Interviewer: What surface does the binder cover?

Designer: A patch of helices, strands and loops, rich in arginine and lysine, on an excisionase-family DNA binding domain from Mycolicibacterium. The binder is an antibody Fv.

Interviewer: The target sequence is: MSQDRVRLDAVGDMLTTAQAAKLLGVSQNSIRRYARDGLIPAHKVGKRLLRFRRDDLIRLISKSDKSA

The starting antibody is: VH: EVQLLESGGGLVQPGGSLRLSCAASGFTVDDYDMSWVRQAPGKGLEWVSSITFDEDDTYYADSVKGRFTISRDNSKNTLYLQMNSLRAEDTAVYYCARHAEPFPNEPPEDDVWGQGTTVTVSS VL: QAVLTQPASLSASPGASASLTCTLRSGINVGFKAIYWYQQKPGSPPQYLLRYSSDSTKQQGSGVPSRFSGSKDASANAGILLISGLQSEDEADYYCMISHDSSDVFGGGTKLTVL

Co-folded model of the target and the binder:
């Protein structure tokens, strides 16, 4: 239970892969693919954690609405 | 010095099994997306399998699904490819590769390839 | 129907430039893909050259000369590897790669001959 607490939630505008997926309405695999393709910046925290800026995700939604 | 060294290739009969190893040095194998890529004699590069650093998700080419398994062992800093039910069309040089993704808060890094290990499936 | 299409061969003179194309299948937009490039000389493993998504998200491989550069041609739906000032040691096979549908996909490769 206490190990499930994610301290980075408290940073405000930095989201986990799961949170980013929920925000965009896509799978976590899609978030990983977007990062790998350079569509959204992925911020590495430590060695194996990914975080995404909320503003970058919001920009992708706006860009997708116009392109799609 | 970042290096990848494959081993475990050889001659095997159809239906046989092999386990390939890829020893990594200069970096921790769990910290990167890792892949196996093969090249049949006289042919181009064909992606075989990948494992991700952040969830250890595994992916496979359709041609190897259900027969091949990618894994890694952090205590040995080694990537593996278990190959079962081998076929003649699996004959190739097998390369281990490290993928590097761009991260704005990290220095850029290269993709890195090993030397390859040869698998021959022949009666 | 191939995900990536590369011309099988290309020839160019020493000192000239070669433009190697990597065309994506219809339905995959090059503007949304990172294009990876690799060089392979006979008897050797592939060597990483560079990755290109955009001018702000690109990366040159360590030790790769600046005469190698990546770009995209949106109208052709293609990634481009430009090799300027061609040298004899640039004679090699060149592969592009993208990540697509949870797979990595290589192009068929281009054999560059320097005459």
């Amino acid at each position: 239970m206490s190990q499930d607490r994610v301290r980075l939630d408290a940073v405000g505008d930095m989201l986990t892969t799961a949170q980013a997926a929920k925000l965009l309405g896509v799978s976590q695999n899609s978030i990983r693919r977007y990062a790998r393709d350079g569509l959204i910046p992925a911020h590495k925290v430590g060695k194996r954690l990914l975080r995404f800026r909320r503003d970058d995700l919001i920009r992708l939604i706006s860009k997708s609405d116009k392109s799609a | 010095e970042v290096q990848l060294l494959e081993s475990g290739g050889g001659l095997v009969q159809p239906g046989g099994s092999l386990r390939l190893s890829c020893a990594a040095s200069g970096f921790t194998v769990d910290d990167y997306d890792m892949s196996w890529v093969r090249q049949a004699p006289g042919k181009g590069l064909e992606w075989v399998s990948s494992i991700t650093f952040d969830e250890d998700d595994t992916y496979y080419a359709d041609s190897v699904k259900g027969r091949f398994t990618i894994s890694r062992d952090n205590s040995k800093n080694t990537l593996y490819l278990q190959m079962n039910s081998l076929r003649a069309e699996d004959t190739a040089v097998y390369y281990c590769a490290r993928h590097a993704e761009p991260f704005p808060n990290e220095p850029p890094e290269d993709d890195v390839w090993g030397q390859g290990t040869t698998v021959t499936v022949s009666s | 129907q191939a995900v990536l299409t590369q011309p099988a061969s290309l020839s160019a003179s020493p000192g000239a430039s070669a433009s190697l194309t990597c065309t994506l299948r219809s339905g995959i937009n090059v503007g949304f893909k990172a294009i990876y490039w690799y060089q392979q000389k006979p008897g050797s493993p592939p060597q990483y050259l560079l990755r290109y998504s955009s001018d702000s998200t690109k990366q040159q491989g360590s030790g790769v000369p600046s005469r190698f550069s990546g770009s995209k041609d949106a109208s052709a739906n293609a990634g481009i590897l430009l090799i300027s000032g061609l040298q004899s040691e640039d004679e090699a096979d060149y592969y592009c790669m993208i990540s697509h549908d949870s797979s990595d996909v290589f192009g068929g490769g281009t054999k560059l001959t320097v005459l």

How should I read the comparisons?

Designer: Structures and outcomes alike come from computation, not from laboratory measurement. Numbering is sequential along each chain. Residues marked heavy or light are the antibody's, and each mutant is built on and compared with the current lead, initially the starting design.

Interviewer: What happens with heavy phenylalanine 103 to leucine and heavy glutamate 106 to glycine?

Designer: The mutant scores below the start. In CDR-H3, heavy Phe103 rests against target Ala42, Lys44 and Leu50, while heavy Glu106 only grazes Lys44. Losing the ring may be the cost, but the mutant has no reliable pose to confirm that.

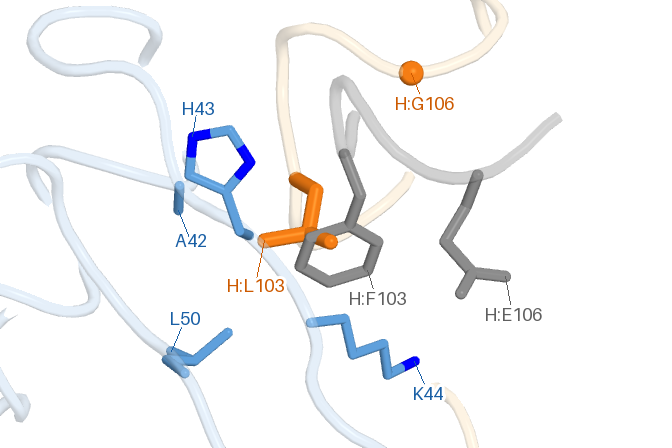
Heavy phenylalanine 103 to leucine and glutamate 106 to glycine, with old side chains gray, new ones orange, and target Ala42, His43, Lys44 and Leu50 blue. These views use one predicted model apiece and draw its polar contacts as dashes; the text follows the consensus of the predictions, so the two can differ.

Interviewer: And heavy aspartate 31 to glutamate with light serine 102 to aspartate?

Designer: Predicted binding is far stronger, and this becomes the current lead. Heavy Asp31 hardly reaches the target, whereas glutamate, one carbon longer, lies against target Lys47, forms a salt bridge with it and makes a backbone hydrogen bond to Lys44. Light Asp102 keeps serine's hydrogen bond to target Asn29. Heavy Tyr59 and Asn105 lose hydrogen bonds. The added reach plausibly helps, though neither mutation is tested alone.

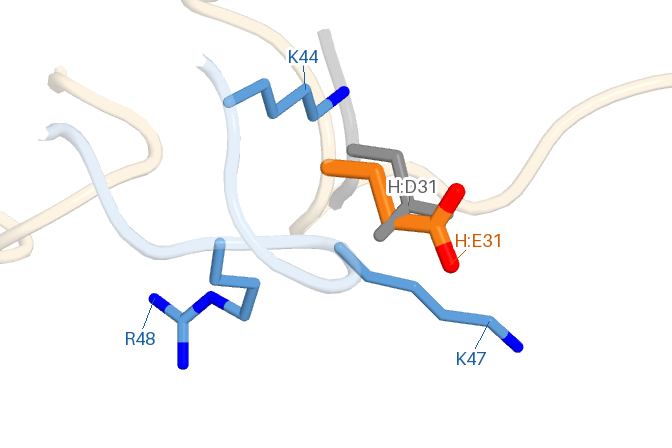
Heavy aspartate 31 to glutamate, beside target Lys44, Lys47 and Arg48.

Interviewer: What about heavy aspartate 57 to leucine and light aspartate 104 to lysine?

Designer: It scores above the current lead, and both mutations carry forward. Heavy position 57 gives up its salt bridge to target Arg32, and light position 104 its bridge to Arg36. Neither replacement makes much contact, but the pose shifts: heavy Asp30 pairs with target Arg48, and heavy Thr52 and Asp54 engage Arg36. That rearrangement may outweigh the losses.

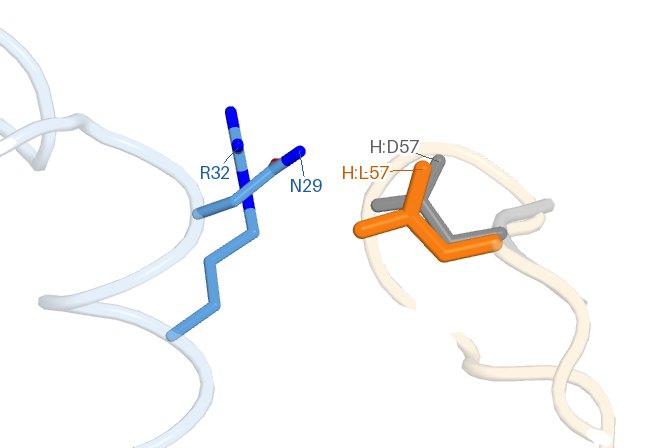
Heavy aspartate 57 to leucine near target Asn29 and Arg32, with the old binder laid onto the new pose.

Interviewer: How does heavy phenylalanine 53 to lysine fare with light phenylalanine 32 to asparagine?

Designer: Far below the current lead. Heavy Phe53 nestles against target Lys44, Arg48 and Leu50, and light Phe32 covers target Leu39. The mutant cannot be placed confidently, but it presumably loses packing while bringing a positive charge into positive surroundings.

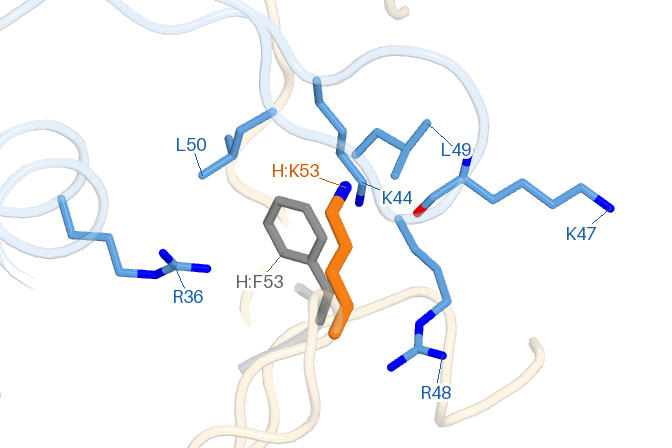
Heavy phenylalanine 53 to lysine, laid onto the earlier pose near target Lys44, Arg48 and Leu50.

Interviewer: Take heavy aspartate 54 to glutamate and heavy glutamate 106 to alanine.

Designer: Predicted binding is about unchanged, so the current lead stays. Heavy Asp54 bridges to target Arg32 and Arg36; glutamate keeps Arg32 and the packing on Leu50 but misses Arg36. Heavy Ala106 lacks the old contact with target Lys44. The mutations could be harmless or could cancel out.

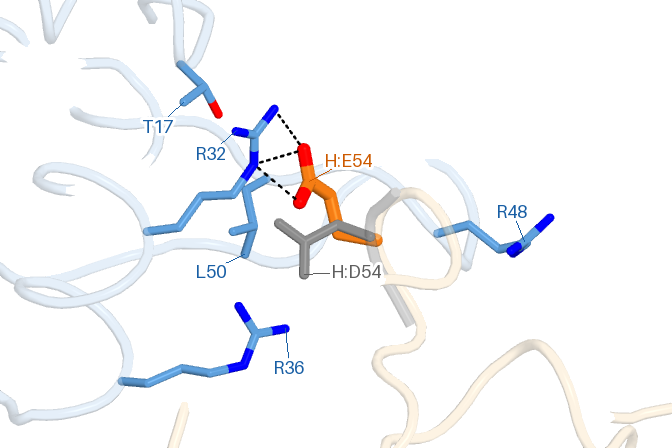
Heavy aspartate 54 to glutamate, with target Arg32, Arg36 and Leu50.

Interviewer: And heavy phenylalanine 103 to proline with heavy asparagine 105 to serine?

Designer: Predicted binding is much weaker. In the current lead, heavy Phe103 contacts target Ala35, Ala42, Lys44 and Leu50, and heavy Asn105 hydrogen bonds to His43. No dependable pose emerges, but proline probably cannot fill the ring's space, and serine has less reach than asparagine.

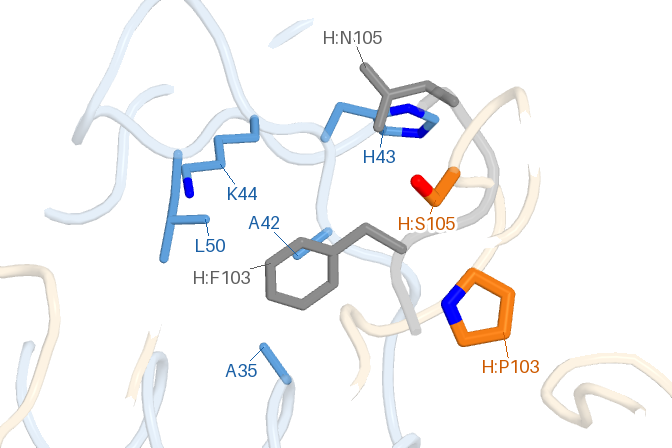
Heavy phenylalanine 103 to proline and asparagine 105 to serine, near target Ala35, Ala42, His43, Lys44 and Leu50.

Interviewer: What of heavy aspartate 54 to proline and heavy phenylalanine 103 to valine?

Designer: That pair scores far below the current lead. Proline removes the charge that pairs with target Arg32 and Arg36, and valine offers less surface to the patch around target Ala42 and Leu50. Either could be responsible, and the mutant's pose is uncertain.

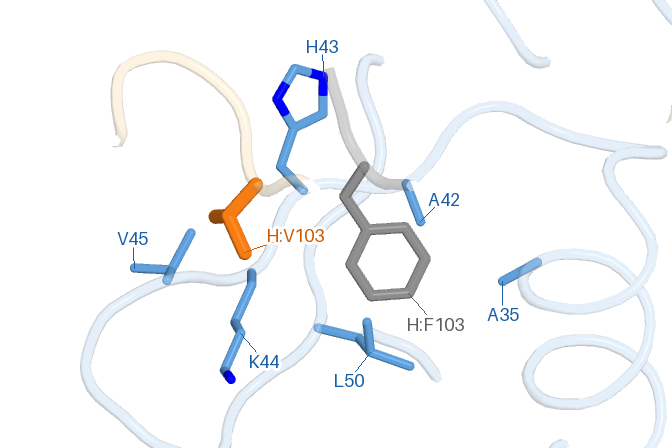
Heavy phenylalanine 103 to valine, laid onto the earlier pose by target Ala35, Ala42, Lys44 and Leu50.

Interviewer: How about heavy glutamate 31 to alanine and heavy aspartate 33 to glutamate?

Designer: Expected binding drops sharply. Alanine cannot keep heavy Glu31's salt bridge to target Lys47, and lengthening heavy Asp33 might disturb its bridge to Arg36. Without a trustworthy pose, both explanations remain inferences.

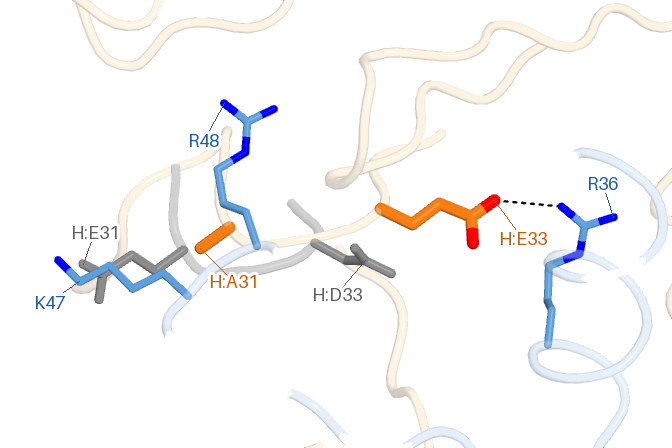
Heavy glutamate 31 to alanine and aspartate 33 to glutamate, with target Arg36, Lys47 and Arg48.

Interviewer: What does heavy aspartate 54 to glutamate do by itself?

Designer: It scores far below the current lead. Glutamate again keeps target Arg32 and Leu50 but loses Arg36, as do heavy Asp33 and Thr52, although light Asp102 picks it up. The shorter acid seems to fit this network better. Since the same mutation is neutral alongside heavy Ala106, that alanine may compensate.

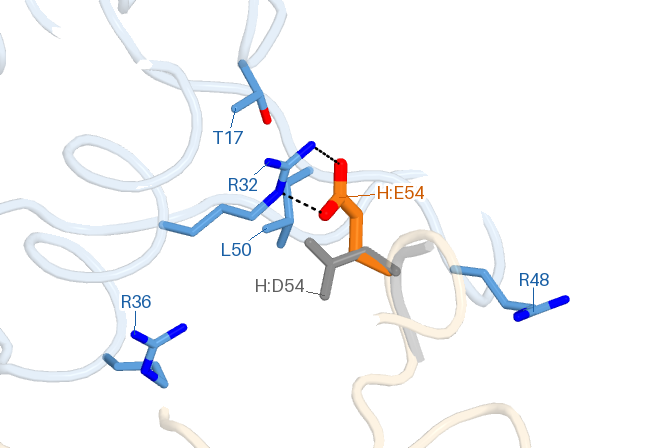
Heavy aspartate 54 to glutamate, among target Thr17, Arg32, Arg36, Arg48 and Leu50.

Interviewer: And heavy glutamate 31 to tyrosine with heavy tyrosine 32 to aspartate?

Designer: Predicted binding is far weaker. Tyrosine lacks the charge heavy Glu31 offers target Lys47, and an acid next door, where heavy Tyr32 only brushes target Lys44, apparently cannot substitute. The pose is too uncertain to say more.

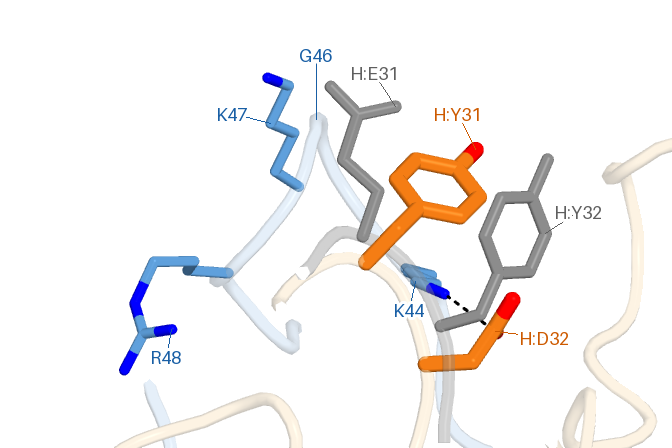
Heavy glutamate 31 to tyrosine and tyrosine 32 to aspartate, near target Lys44, Lys47 and Arg48.

Interviewer: What comes of heavy glutamate 106 to valine?

Designer: This mutant scores above the current lead and replaces it. Heavy Glu106 leans on target Lys44, while valine scarcely touches it, so the contacts don't explain the gain. It does fit the hint from alanine that glutamate is dispensable here.

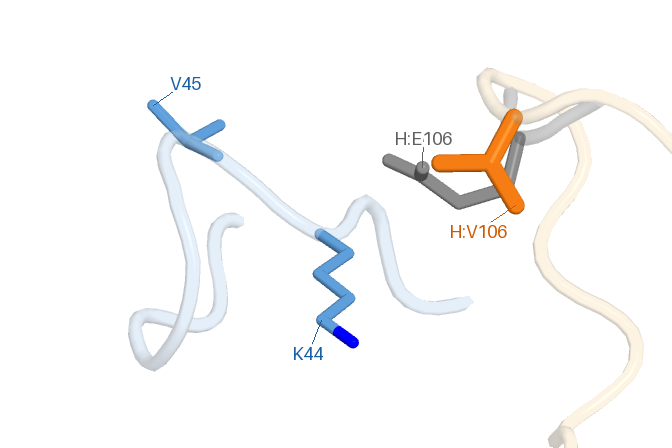
Heavy glutamate 106 to valine, beside target Lys44 and Val45.

Interviewer: Consider heavy aspartate 56 to glutamine and heavy leucine 57 to threonine.

Designer: Modelled binding weakens greatly. Heavy Asp56's salt bridge to target Arg48 disappears, and neither new CDR-H2 residue holds a steady contact. Heavy Glu31 also loses its bridge to target Lys47. A new one between heavy Glu55 and target Arg32 seems insufficient compensation.

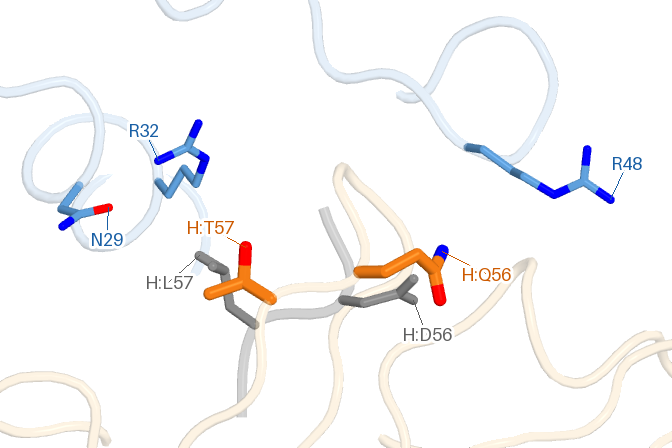
Heavy aspartate 56 to glutamine and leucine 57 to threonine, with target Asn29, Arg32 and Arg48.

Interviewer: And heavy proline 104 to leucine with heavy asparagine 105 to valine?

Designer: It scores below the current lead. Leucine trades proline's contact with target His43 for Ala42 and Lys44. Valine still touches His43, but a backbone hydrogen bond with Ala42 replaces asparagine's bond to the Lys44 backbone. Heavy Phe103 gains target Arg36 and leaves Leu50, which suggests a less favorable seating of the loop.

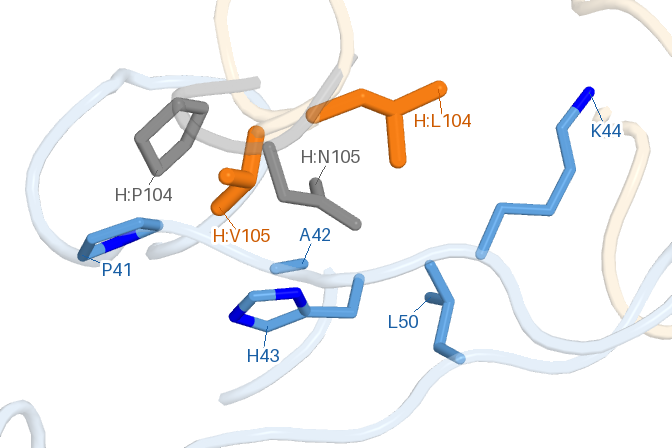
Heavy proline 104 to leucine and asparagine 105 to valine near target Ala42, His43 and Lys44, with the old binder laid onto the new pose.

Interviewer: What about light lysine 104 to aspartate, restoring the starting residue?

Designer: Predicted binding is much weaker. Neither side chain touches the target steadily, so the effect looks indirect: heavy Asp33 and Thr52 lose target Arg36, and heavy Phe53 loses Leu50. This CDR-L3 lysine may help position the heavy chain's contacts.

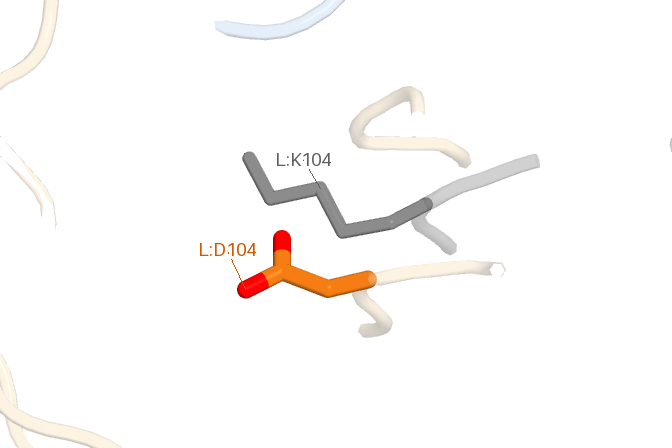
Light lysine 104 to aspartate, with no target residue close enough to draw.

Interviewer: How do heavy aspartate 54 to glutamine and light serine 99 to tryptophan compare?

Designer: Together they score far below the current lead. Glutamine keeps target Leu50 and hydrogen bonds to Thr17, but forfeits the salt bridges to Arg32 and Arg36. Tryptophan presses against target Arg36, which serine only skims, and heavy Asp30 loses its bridge to Arg48. The new neutral contacts apparently don't replace the charge pairing.

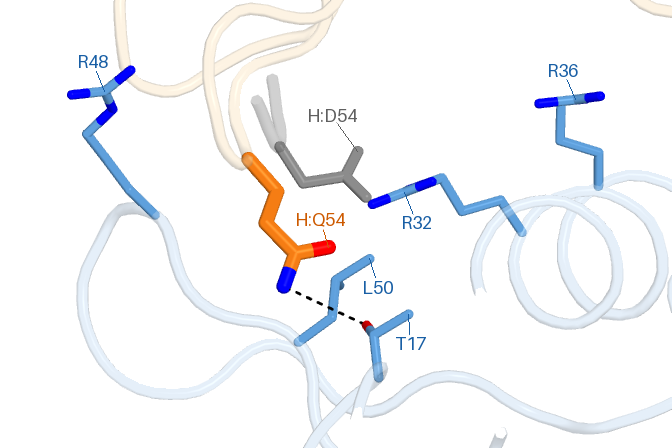
Heavy aspartate 54 to glutamine, near target Thr17, Arg32, Arg36 and Leu50.

Interviewer: And heavy asparagine 105 to aspartate with light serine 99 to glycine?

Designer: Far weaker binding is predicted. Heavy Asp105 hydrogen bonds to target His43 instead of the Lys44 backbone. Light position 99 remains marginal, yet light Lys33 and Asp101 lose hydrogen bonds to target Asp37. The cost could arise in either chain.

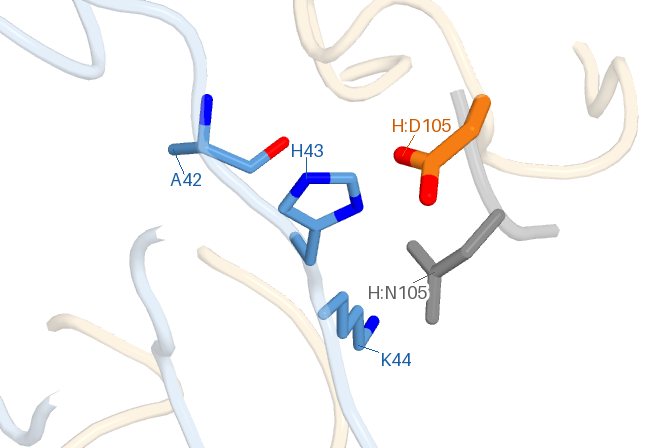
Heavy asparagine 105 to aspartate, beside target Ala42, His43 and Lys44.

Interviewer: What happens with heavy aspartate 54 to glutamate and light aspartate 102 to asparagine?

Designer: The mutant lands far below the current lead. Heavy Glu54 gains a hydrogen bond to target Thr17 but again misses Arg36. Light Asp102 forms a salt bridge with target Arg33 in the current lead, whereas neutral asparagine hardly touches it. Both losses may contribute.

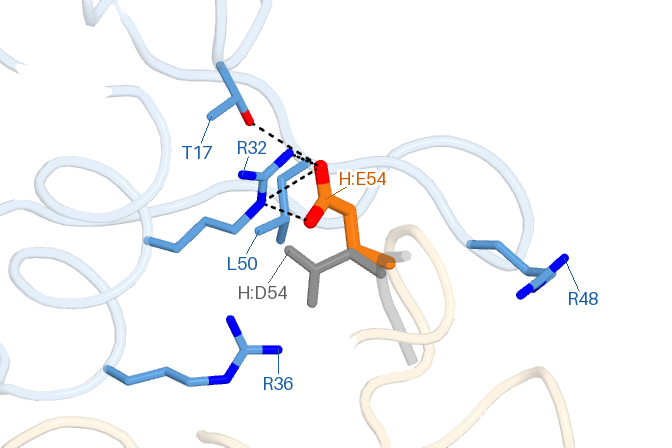
Heavy aspartate 54 to glutamate, alongside target Thr17, Arg32, Arg36 and Leu50.

Interviewer: Which design ranks highest overall?

Designer: The one carrying heavy Glu31, Leu57 and Val106 with light Asp102 and Lys104. It scores far above the start, and its predicted interface is moderately confident.

Its sequence is: VH: EVQLLESGGGLVQPGGSLRLSCAASGFTVDEYDMSWVRQAPGKGLEWVSSITFDEDLTYYADSVKGRFTISRDNSKNTLYLQMNSLRAEDTAVYYCARHAEPFPNVPPEDDVWGQGTTVTVSS VL: QAVLTQPASLSASPGASASLTCTLRSGINVGFKAIYWYQQKPGSPPQYLLRYSSDSTKQQGSGVPSRFSGSKDASANAGILLISGLQSEDEADYYCMISHDDSKVFGGGTKLTVL

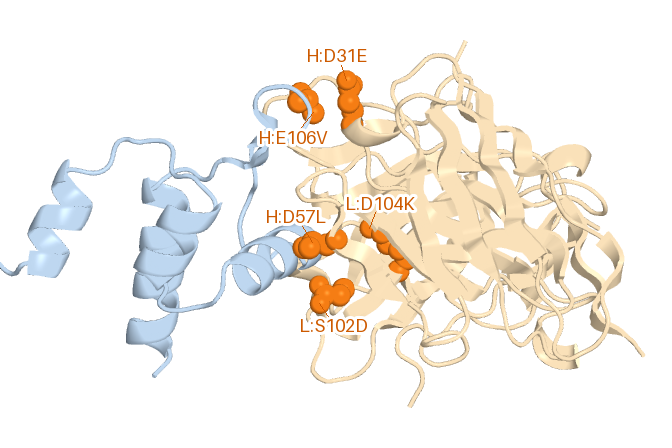
The whole final complex, with the target pale blue, the binder pale orange and side chains that differ from the start as orange spheres.

Interviewer: So what does this target want from a binder?

Designer: The predictions favor acids placed to meet its basic residues: heavy Asp30 and Asp56 at target Arg48, heavy Glu31 at Lys47, heavy Asp33 at Arg36, heavy Asp54 between Arg32 and Arg36, and light Asp102 at Arg33. Length appears to matter as well as charge, with glutamate's reach suiting heavy position 31 and the shorter aspartate suiting heavy position 54.

They also favor keeping the aromatic rings of heavy Phe53 and Phe103 against target Lys44 and Leu50, and light Phe32 on Leu39, though that evidence comes from paired mutations. Heavy Pro104 and Asn105 sit along target His43 and the Lys44 backbone, while light Lys33 pairs with target Asp37.

They argue against shrinking those rings, neutralizing the paired acids or disturbing the contacts around target Arg36. Nor do they reward acids everywhere on the binder: lysine at light position 104 and valine at heavy position 106 each score above the acid they replace, despite making little or no contact with the target.